# Minibinder design against an ApaG domain protein

The target is an ApaG domain protein from Gammaproteobacteria.

Target sequence: MPADMPLAIEVVTQYIEEQSEPSKGRYLFHYSLSLTNVSHHTLTLKRRNWQITDGNGEQMQVEGAGVVGETPTLVPGQTFRYTSSVVLATPLGSMTGYYTLEGDHGALKAAIPRFQLSVPGALH

Starting binder sequence: MPPITDEEAEEIARAYLRRRGITEDVEIKIIYSDPDSPDYYLLIPMRYDPDNKKLVVELNRARRRR

Computed backbone of the complex, before any changes:
Amino acid sequence: MPADMPLAIEVVTQYIEEQSEPSKGRYLFHYSLSLTNVSHHTLTLKRRNWQITDGNGEQMQVEGAGVVGETPTLVPGQTFRYTSSVVLATPLGSMTGYYTLEGDHGALKAAIPRFQLSVPGALH
Amino acid sequence: MPPITDEEAEEIARAYLRRRGITEDVEIKIIYSDPDSPDYYLLIPMRYDPDNKKLVVELNRARRRR
Repeated sequence: MPADMPLAIEVVTQYIEEQSEPSKGRYLFHYSLSLTNVSHHTLTLKRRNWQITDGNGEQMQVEGAGVVGETPTLVPGQTFRYTSSVVLATPLGSMTGYYTLEGDHGALKAAIPRFQLSVPGALH
Repeated sequence: MPPITDEEAEEIARAYLRRRGITEDVEIKIIYSDPDSPDYYLLIPMRYDPDNKKLVVELNRARRRR
């Protein structure tokens, strides 16, 4: 059991057709995060780091403090959820990254598993 | 990649509320993750606060990687 991963991270994605304009190279997706503290410590989300790759191989990075103006504190077993939009220039892309957390005994990182963003039917 | 304007970000936020079936009058509060970035907004995280009828929308600027 990899006991050194402090967060269980679940991501659900959705293509938002009504906010997209493929003729103008605009593809909008939602991704919804569920972050569950699976450690035995209280954790505070301090920073996030995202790497976004589009279908042309262009890479973009987003960094910053907190999320949506919050630095949530999670007791063991607690879940924090939020939804984000991402705009890509292509119908395919992917995201990965990490959160930086403060735990009872110092700073921790939680990796975000790479996930795909695709217009339905474009992948495969 | 075309930049997202503040007007487009607000429309994305309003569409999100509609998709969730939130029909009440909701205040949109826009905050900025990095006002000094020379790039454009790529990520738009949102979180609804039903107690205050407020949707916080954070415009996240991106940096291009080589």

Every structure and binding outcome here is a prediction from a modeled interface, not a measurement.

## Step 1: E11→K/L42→I/P45→L

In the binder's second strand, L42 packs against target I52, M60 and V86 and pairs its backbone with V87, while P45 rests on target V68 and Y82. Binder E11, in the helix, grazes target Q19.

The variant is predicted to bind far more weakly than the parent sequence, here the starting design, and is dropped. It has no reliable pose. Disturbing two packed strand positions is a plausible cause, though E11→K cannot be excluded.

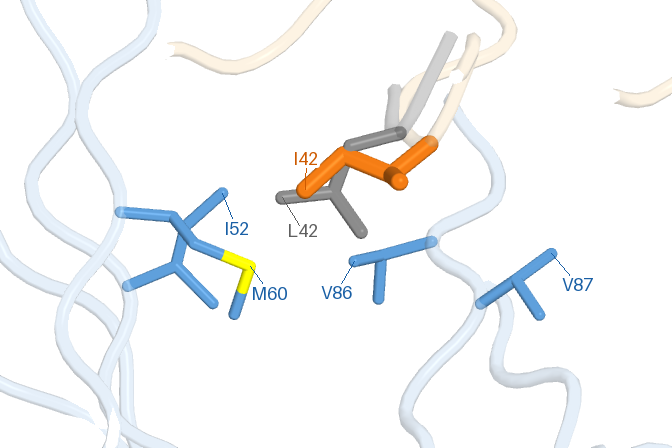
L42→I beside target I52, M60, V86 and V87, with the old side chain gray, the new one orange and target residues blue. In every panel, a dashed line is a polar contact in that particular model; the text follows the consensus of the predictions, so the two can differ.

## Step 2: A15→G/E58→D

The binder's helical A15 lies against target Q19. Its third-strand E58 forms a salt bridge with target R48, and both packs against and hydrogen-bonds to V68.

Predicted binding moves upward, and both mutations are carried forward. Binder D58 stays on target V68 and hydrogen-bonds to the G69 backbone. G15 hardly reaches target Q19, but binder E11 and R19 gain hydrogen bonds to it. Shorter side chains may let the binder settle closer, although neither mutation is tested alone.

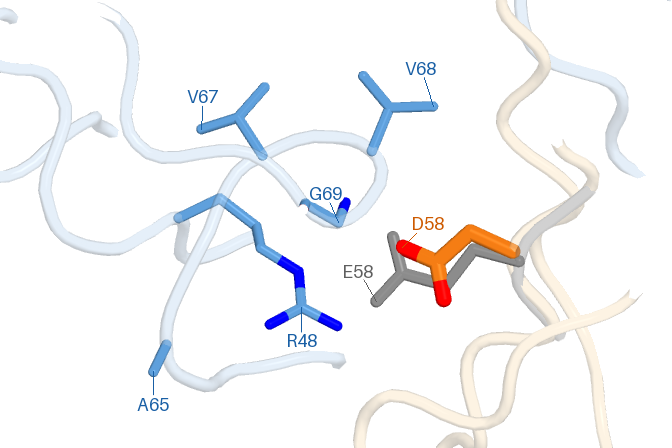
E58→D beside target R48, V68 and G69.

## Step 3: D34→I/L42→M/R47→E/R64→K

Binder R47 packs on target V68 and F80, pairs with E70 and hydrogen-bonds to the R81 backbone. Binder R64 engages target E58 and M60, L42 fills the I52/M60/V86 patch, and D34 skims target E63.

The predicted effect is strongly unfavorable, so the parent sequence stays. Binder E47 puts a like charge near target E70, M42 retains only M60 from its patch, K64 keeps just the salt bridge, and I34 makes no lasting contact. The loss may reflect these changes adding up rather than the charge reversal alone.

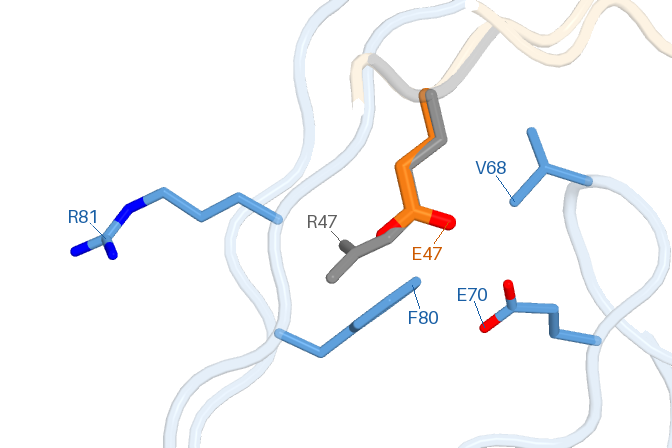
R47→E near target V68, E70, F80 and R81.

## Step 4: I4→E/L42→F/R47→L

Binder I4, in the N-terminal loop, covers target V87. Binder L42 sits on the target's I52 patch, and R47 reaches target E70.

Against the parent sequence, the variant is computed to be weaker and is set aside. Binder F42 keeps the patch and L47 adds target Y82, but the E70 salt bridge is gone and E4 leaves V87. Binder R19 also loses hydrogen bonds. The added nonpolar packing apparently does not make up for these losses.

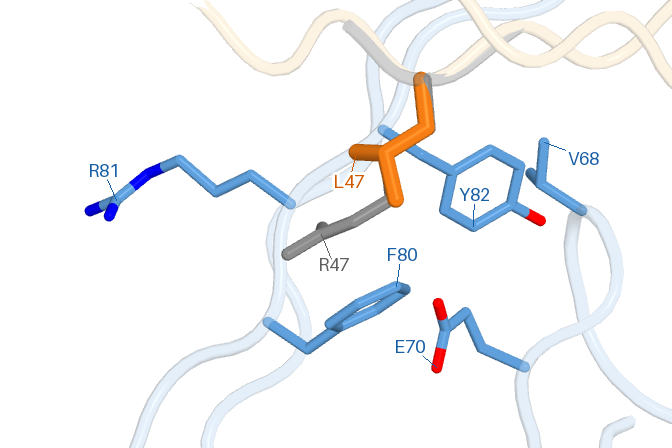
R47→L near target V68, E70, F80 and Y82.

## Step 5: E11→D/L42→F/R47→M/N60→M

Alongside the binder's L42 and R47, this step alters E11, which hydrogen-bonds to target Q19, and N60, which hydrogen-bonds to target R48 and touches V62.

With these mutations, the modeled interaction weakens, and they are not kept. Binder D11 preserves its bond, but F42 holds only target M60 and M47 cannot pair with E70. Binder M60 packs on target R48, V62 and E63 without the hydrogen bond, probably a poor trade beside a charged arginine.

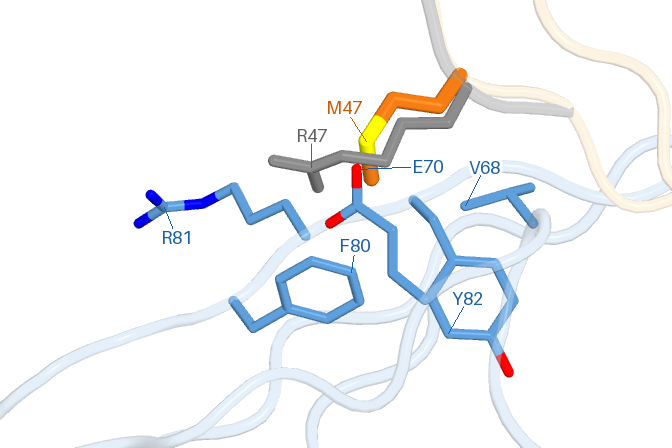
R47→M near target V68, E70, F80 and Y82.

## Step 6: P2→I/E11→K/I44→Y/R47→K

Binder P2 brushes target R26, and I44 pairs its backbone with target S85. Binder E11 and R47 contact target Q19 and E70, respectively.

Modeling suggests that the binder loses affinity, leaving the parent sequence in place. Binder I2 spreads over target R26, V87, L88 and A89, Y44 packs on S85, and K11 keeps its bond. However, K47 misses target E70, and binder I4 and L42 lose packing. The new N-terminal contacts may displace existing ones instead of adding to them.

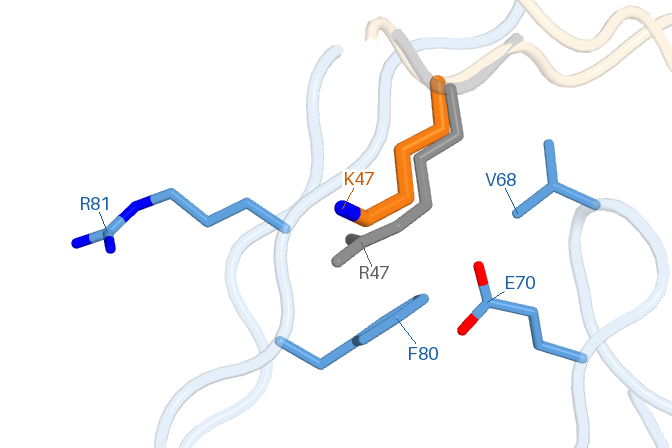
R47→K near target V68, E70, F80 and R81.

## Step 7: R19→T/Y40→W/L42→M/R64→F

Binder R19 packs on target I16, forms a salt bridge with E18 and hydrogen-bonds to Q19 and H30. Binder Y40, L42 and R64 surround target M60.

This variant is expected to bind less tightly than the parent sequence and is discarded. Binder T19 seems too short to sustain arginine's network. W40 loses steady contact, M42 gives up target V86, and F64 keeps target M60 but forfeits the salt bridge to target E58. Any of these could contribute.

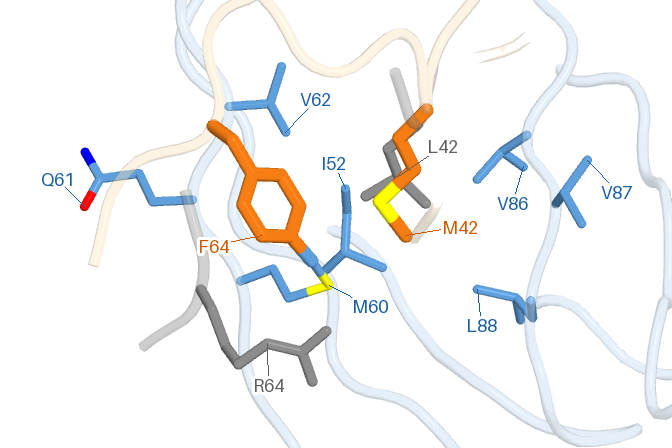
L42→M/R64→F around target I52, M60, V62 and V86.

## Step 8: Y40→V/A62→W

Binder Y40 leans on target M60, while the third strand's small A62 lightly touches target M60, Q61 and V62.

Predicted binding heads sharply downward, and neither mutation is retained. Binder V40 moves to target V62 and W62 finds no stable partner. Binder N60 loses target R48 and V62, and R63 loses its backbone pairing with target Q61. Tryptophan's bulk may pry this strand away, though the lost tyrosine could also matter.

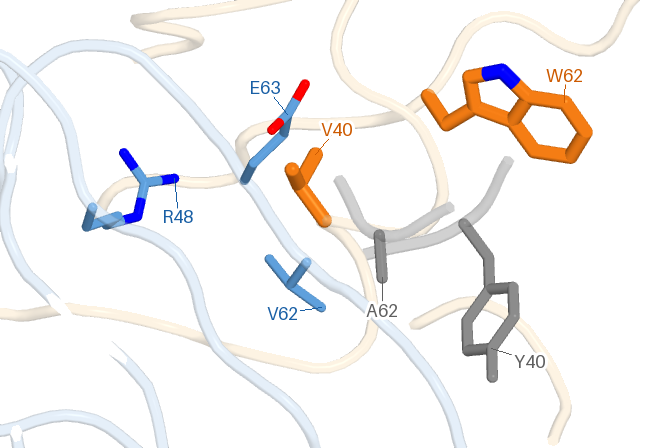
Y40→V/A62→W near target R48, V62 and E63, with the old binder laid onto the new pose.

## Step 9: Y16→L/L42→M

The binder's helical Y16 packs on target H30 and T83 and hydrogen-bonds to T83. Binder L42 contacts target I52, M60 and V86.

The computed effect is unfavorable, so the parent sequence stands. Binder L16 retains only packing on target T83, and M42 loses V86. Although binder R20 gains a hydrogen bond to target T83, leucine probably cannot replace both the ring and the hydroxyl of tyrosine.

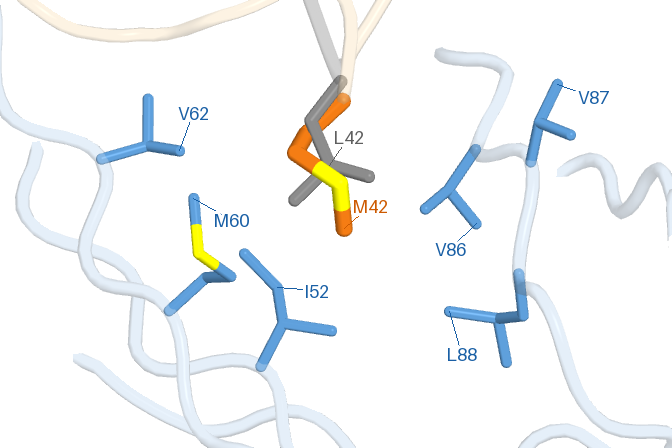
L42→M beside target I52, M60 and V86.

## Step 10: R19→Q/M46→S/R47→S/A62→V

Binder R19 and R47 form salt bridges with target E18 and E70. Binder M46 pairs its backbone with target T83, and A62 lies near target M60.

Compared with the parent sequence, predicted binding is much weaker, and the variant is dropped. No trustworthy pose emerges. Removing two salt bridges while placing serines, which favor strands less, in the pairing segment could explain this.

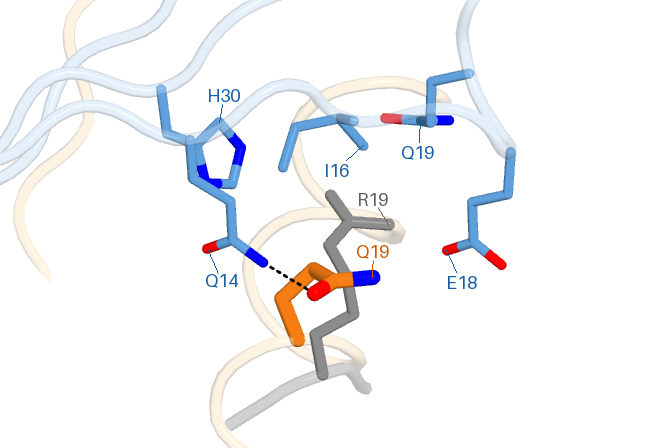
R19→Q near target I16, E18, Q19 and H30.

## Step 11: L43→V/I44→N/R61→V

Binder L43 nestles among target Y31, W50, I52, V62, V86 and M95. Its neighbor I44 pairs with the target S85 backbone, and binder R61 grazes target Q61 and V62.

These mutations should greatly weaken the modeled interaction, and none is kept. The complex cannot be placed with confidence. Valine may underfill the hydrophobic pocket, but its effect is not separable from the other two.

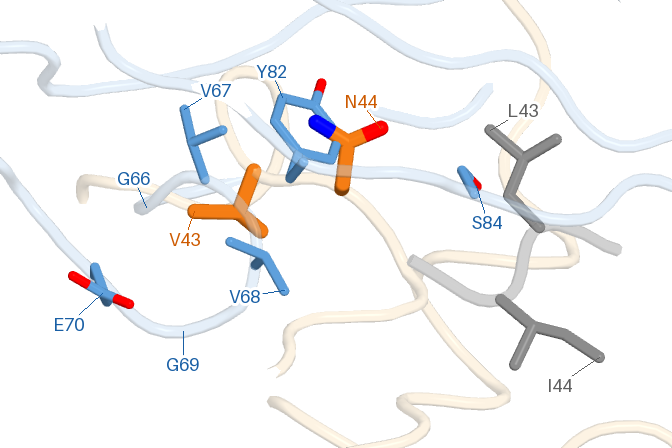
L43→V/I44→N near target V68, Y82 and S84, with the variant laid onto the earlier design's pose.

## Step 12: I4→Q/Y16→R/I31→V/L43→V

Binder I4 covers target V87, Y16 sits on target H30 and T83, and L43 occupies the hydrophobic pocket. Binder I31, in the first strand, just reaches target V68 and G69.

Modeling indicates a large loss of affinity, and the parent sequence remains. Again the pose is unresolved. L43→V recurs, which casts suspicion on it, but two other packing contacts are altered too.

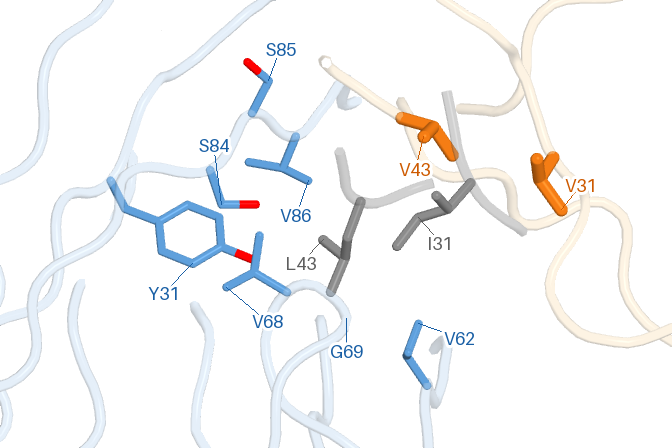
L43→V/I31→V near target Y31, V62, V68 and V86, with the variant laid onto the earlier design's pose.

## Step 13: I44→G/V56→T/N60→D

Binder I44 pairs with the target S85 backbone, V56 skims target V68, and N60 hydrogen-bonds to target R48 while touching V62.

The variant is predicted to bind more tightly and becomes the parent sequence. Binder D60 forms a salt bridge with target R48 and packs along V62, E63 and G64, while T56 packs on V68. The second strand appears to shift: binder G44 bonds to target S84, L43 moves to S85, and L42 leaves I52 and V86. Charge pairing and a reseated strand are both plausible contributors.

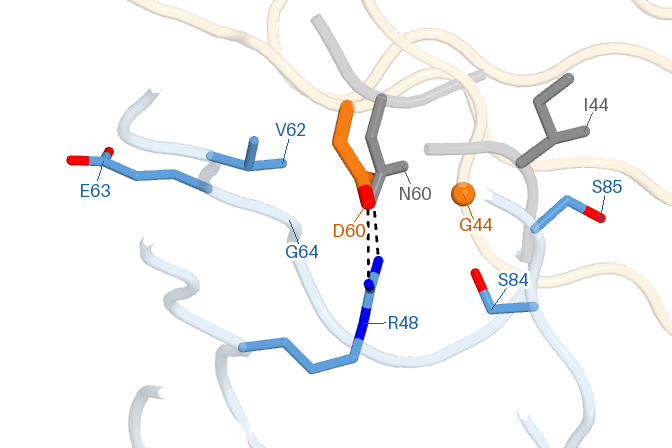
N60→D/I44→G near target R48, V62, S84 and S85.

## Step 14: G15→A/R19→L/D60→T/R63→F

Binder R19 and D60 hold salt bridges with target E18 and R48. Binder G15 lies close to target E18 and Q19, and R63 pairs its backbone with target Q61.

The predicted direction is steeply downward, so the mutations are discarded. There is no dependable pose to inspect. Losing charge pairs on both the helix and the third strand is a likely reason.

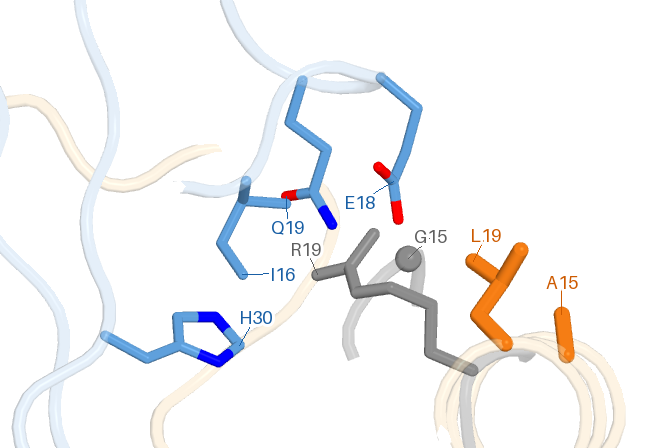
R19→L/G15→A near target I16, E18, Q19 and H30.

## Step 15: D6→E/L43→M

The binder's helical D6 has no lasting target contact, and L43 now rests on target S85.

The computed effect is strongly unfavorable, and the parent sequence is unchanged. No convincing pose forms. Both mutations are conservative, and the earlier contacts do not explain so large a drop.

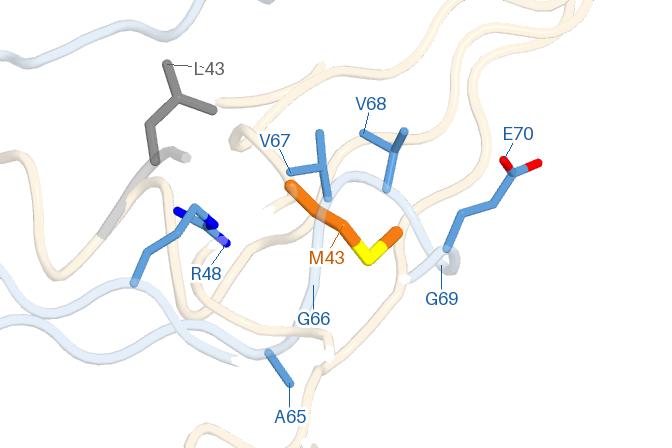
L43→M near target R48, V67 and V68, with the variant laid onto the earlier design's pose.

## Step 16: L42→V/R47→E

Binder L42 now only brushes target M60 and V62. Binder R47 packs on target V68 and pairs with E70.

Variant and parent sequence are predicted to be about equivalent, and the parent sequence is kept. Binder V42 packs on target V62, while E47 keeps V68 without the salt bridge. That bridge may be dispensable here, or V42 may offset its loss. Either way, R47→E alone is a doubtful explanation for step 3.

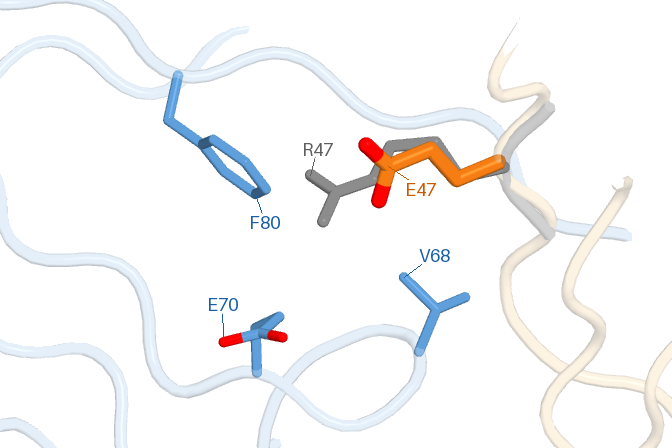
R47→E near target V68, E70 and F80.

## Step 17: E11→I/Y16→W/R64→Y

Binder E11 hydrogen-bonds to target Q19, Y16 packs on target H30 and T83, and R64 engages target E58 and M60.

With this set, the modeled interaction weakens greatly, and it is not adopted. The pose is too uncertain to read. Tryptophan may crowd the tyrosine site, and position 64 loses its charge, but neither cause is isolated.

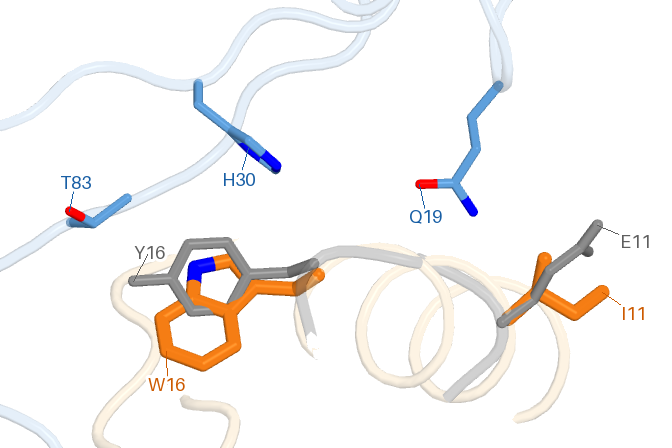
Y16→W/E11→I near target Q19, H30 and T83, with the variant laid onto the earlier design's pose.

## Step 18: P3→I/D6→E/L42→A/L43→M

Binder P3 and D6 make no steady contact with the target. Binder L42 grazes target M60 and V62, and L43 lies on target S85.

Modeling suggests that the binder gains affinity, and all four mutations are kept. Binder A42 packs on target V62 and M43 stays on S85. I3 and E6 remain off the interface, but binder M1, P2 and S33 gain contacts with target D54, L88 and G64, respectively. Since D6→E/L43→M fares badly in step 15, the difference lies with P3→I, L42→A or both. Alanine may make room for the strand and N-terminus to settle.

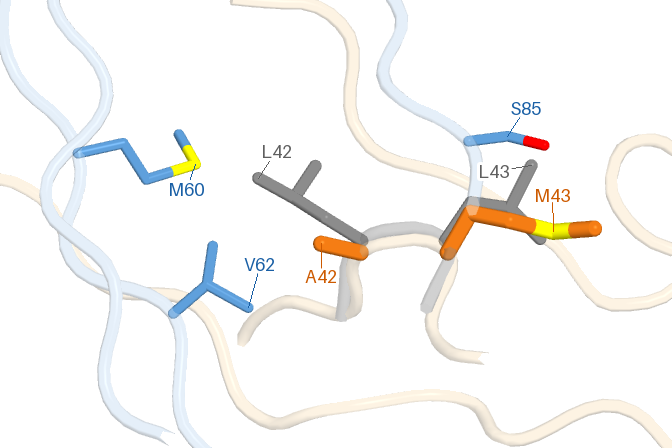
L43→M/L42→A near target M60, V62 and S85.

## The final design

The best design combines steps 2, 13 and 18. It has a confidently modeled interface and is predicted to bind far better than the start.

Final binder sequence: MPIITEEEAEEIARGYLRRRGITEDVEIKIIYSDPDSPDYYAMGPMRYDPDNKKLTVDLDRARRRR

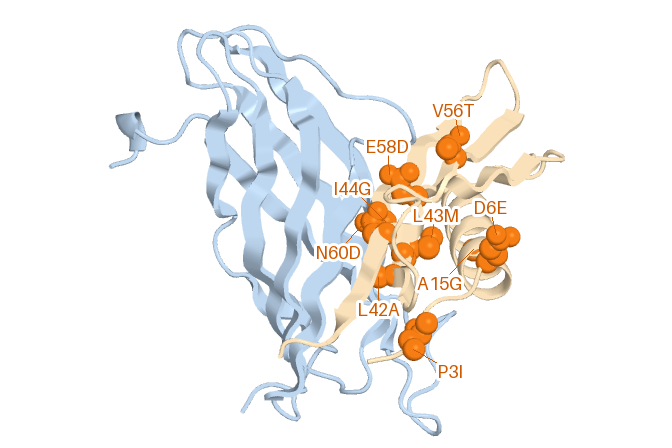
The final complex, with the target pale blue, the binder pale orange and side chains that differ from the start as orange spheres.

## What the predictions favor for this target

The predictions favor a binder that hydrogen-bonds along two target strands: binder G44 and M46 meet target S84 and T83, while binder R61, R63 and R65 pair with the backbone of target E63, Q61 and Q59. Between these, target R48 suits short acidic side chains at binder 58 and 60, and target V68 takes packing from binder I31, R47, T56 and D58.

On the helix, the models favor tyrosine at 16 against target H30 and T83, and arginine at 19 for target E18, Q19 and H30. Every variant replacing either is predicted to be weaker, though always with other mutations present. A nonpolar N-terminus, with binder M1, P2 and I4, covers target I52, M60 and V87 through A89.

The second strand's preferences depend on context. Before it shifts, every variant replacing binder L42 scores poorly; afterward, small residues at 42 accompany glycine at 44, and methionine at 43 is favored only with P3→I/L42→A. Proline at 45 remains against target Y82, while the charge at 47 appears negotiable.

The predictions argue against bulk at binder 62, valine at 43 in the original pocket, and trading the polar contacts at 19 and 60 for nonpolar side chains. These lessons all come from combined mutations, so they are firmer for the combinations than for any single residue.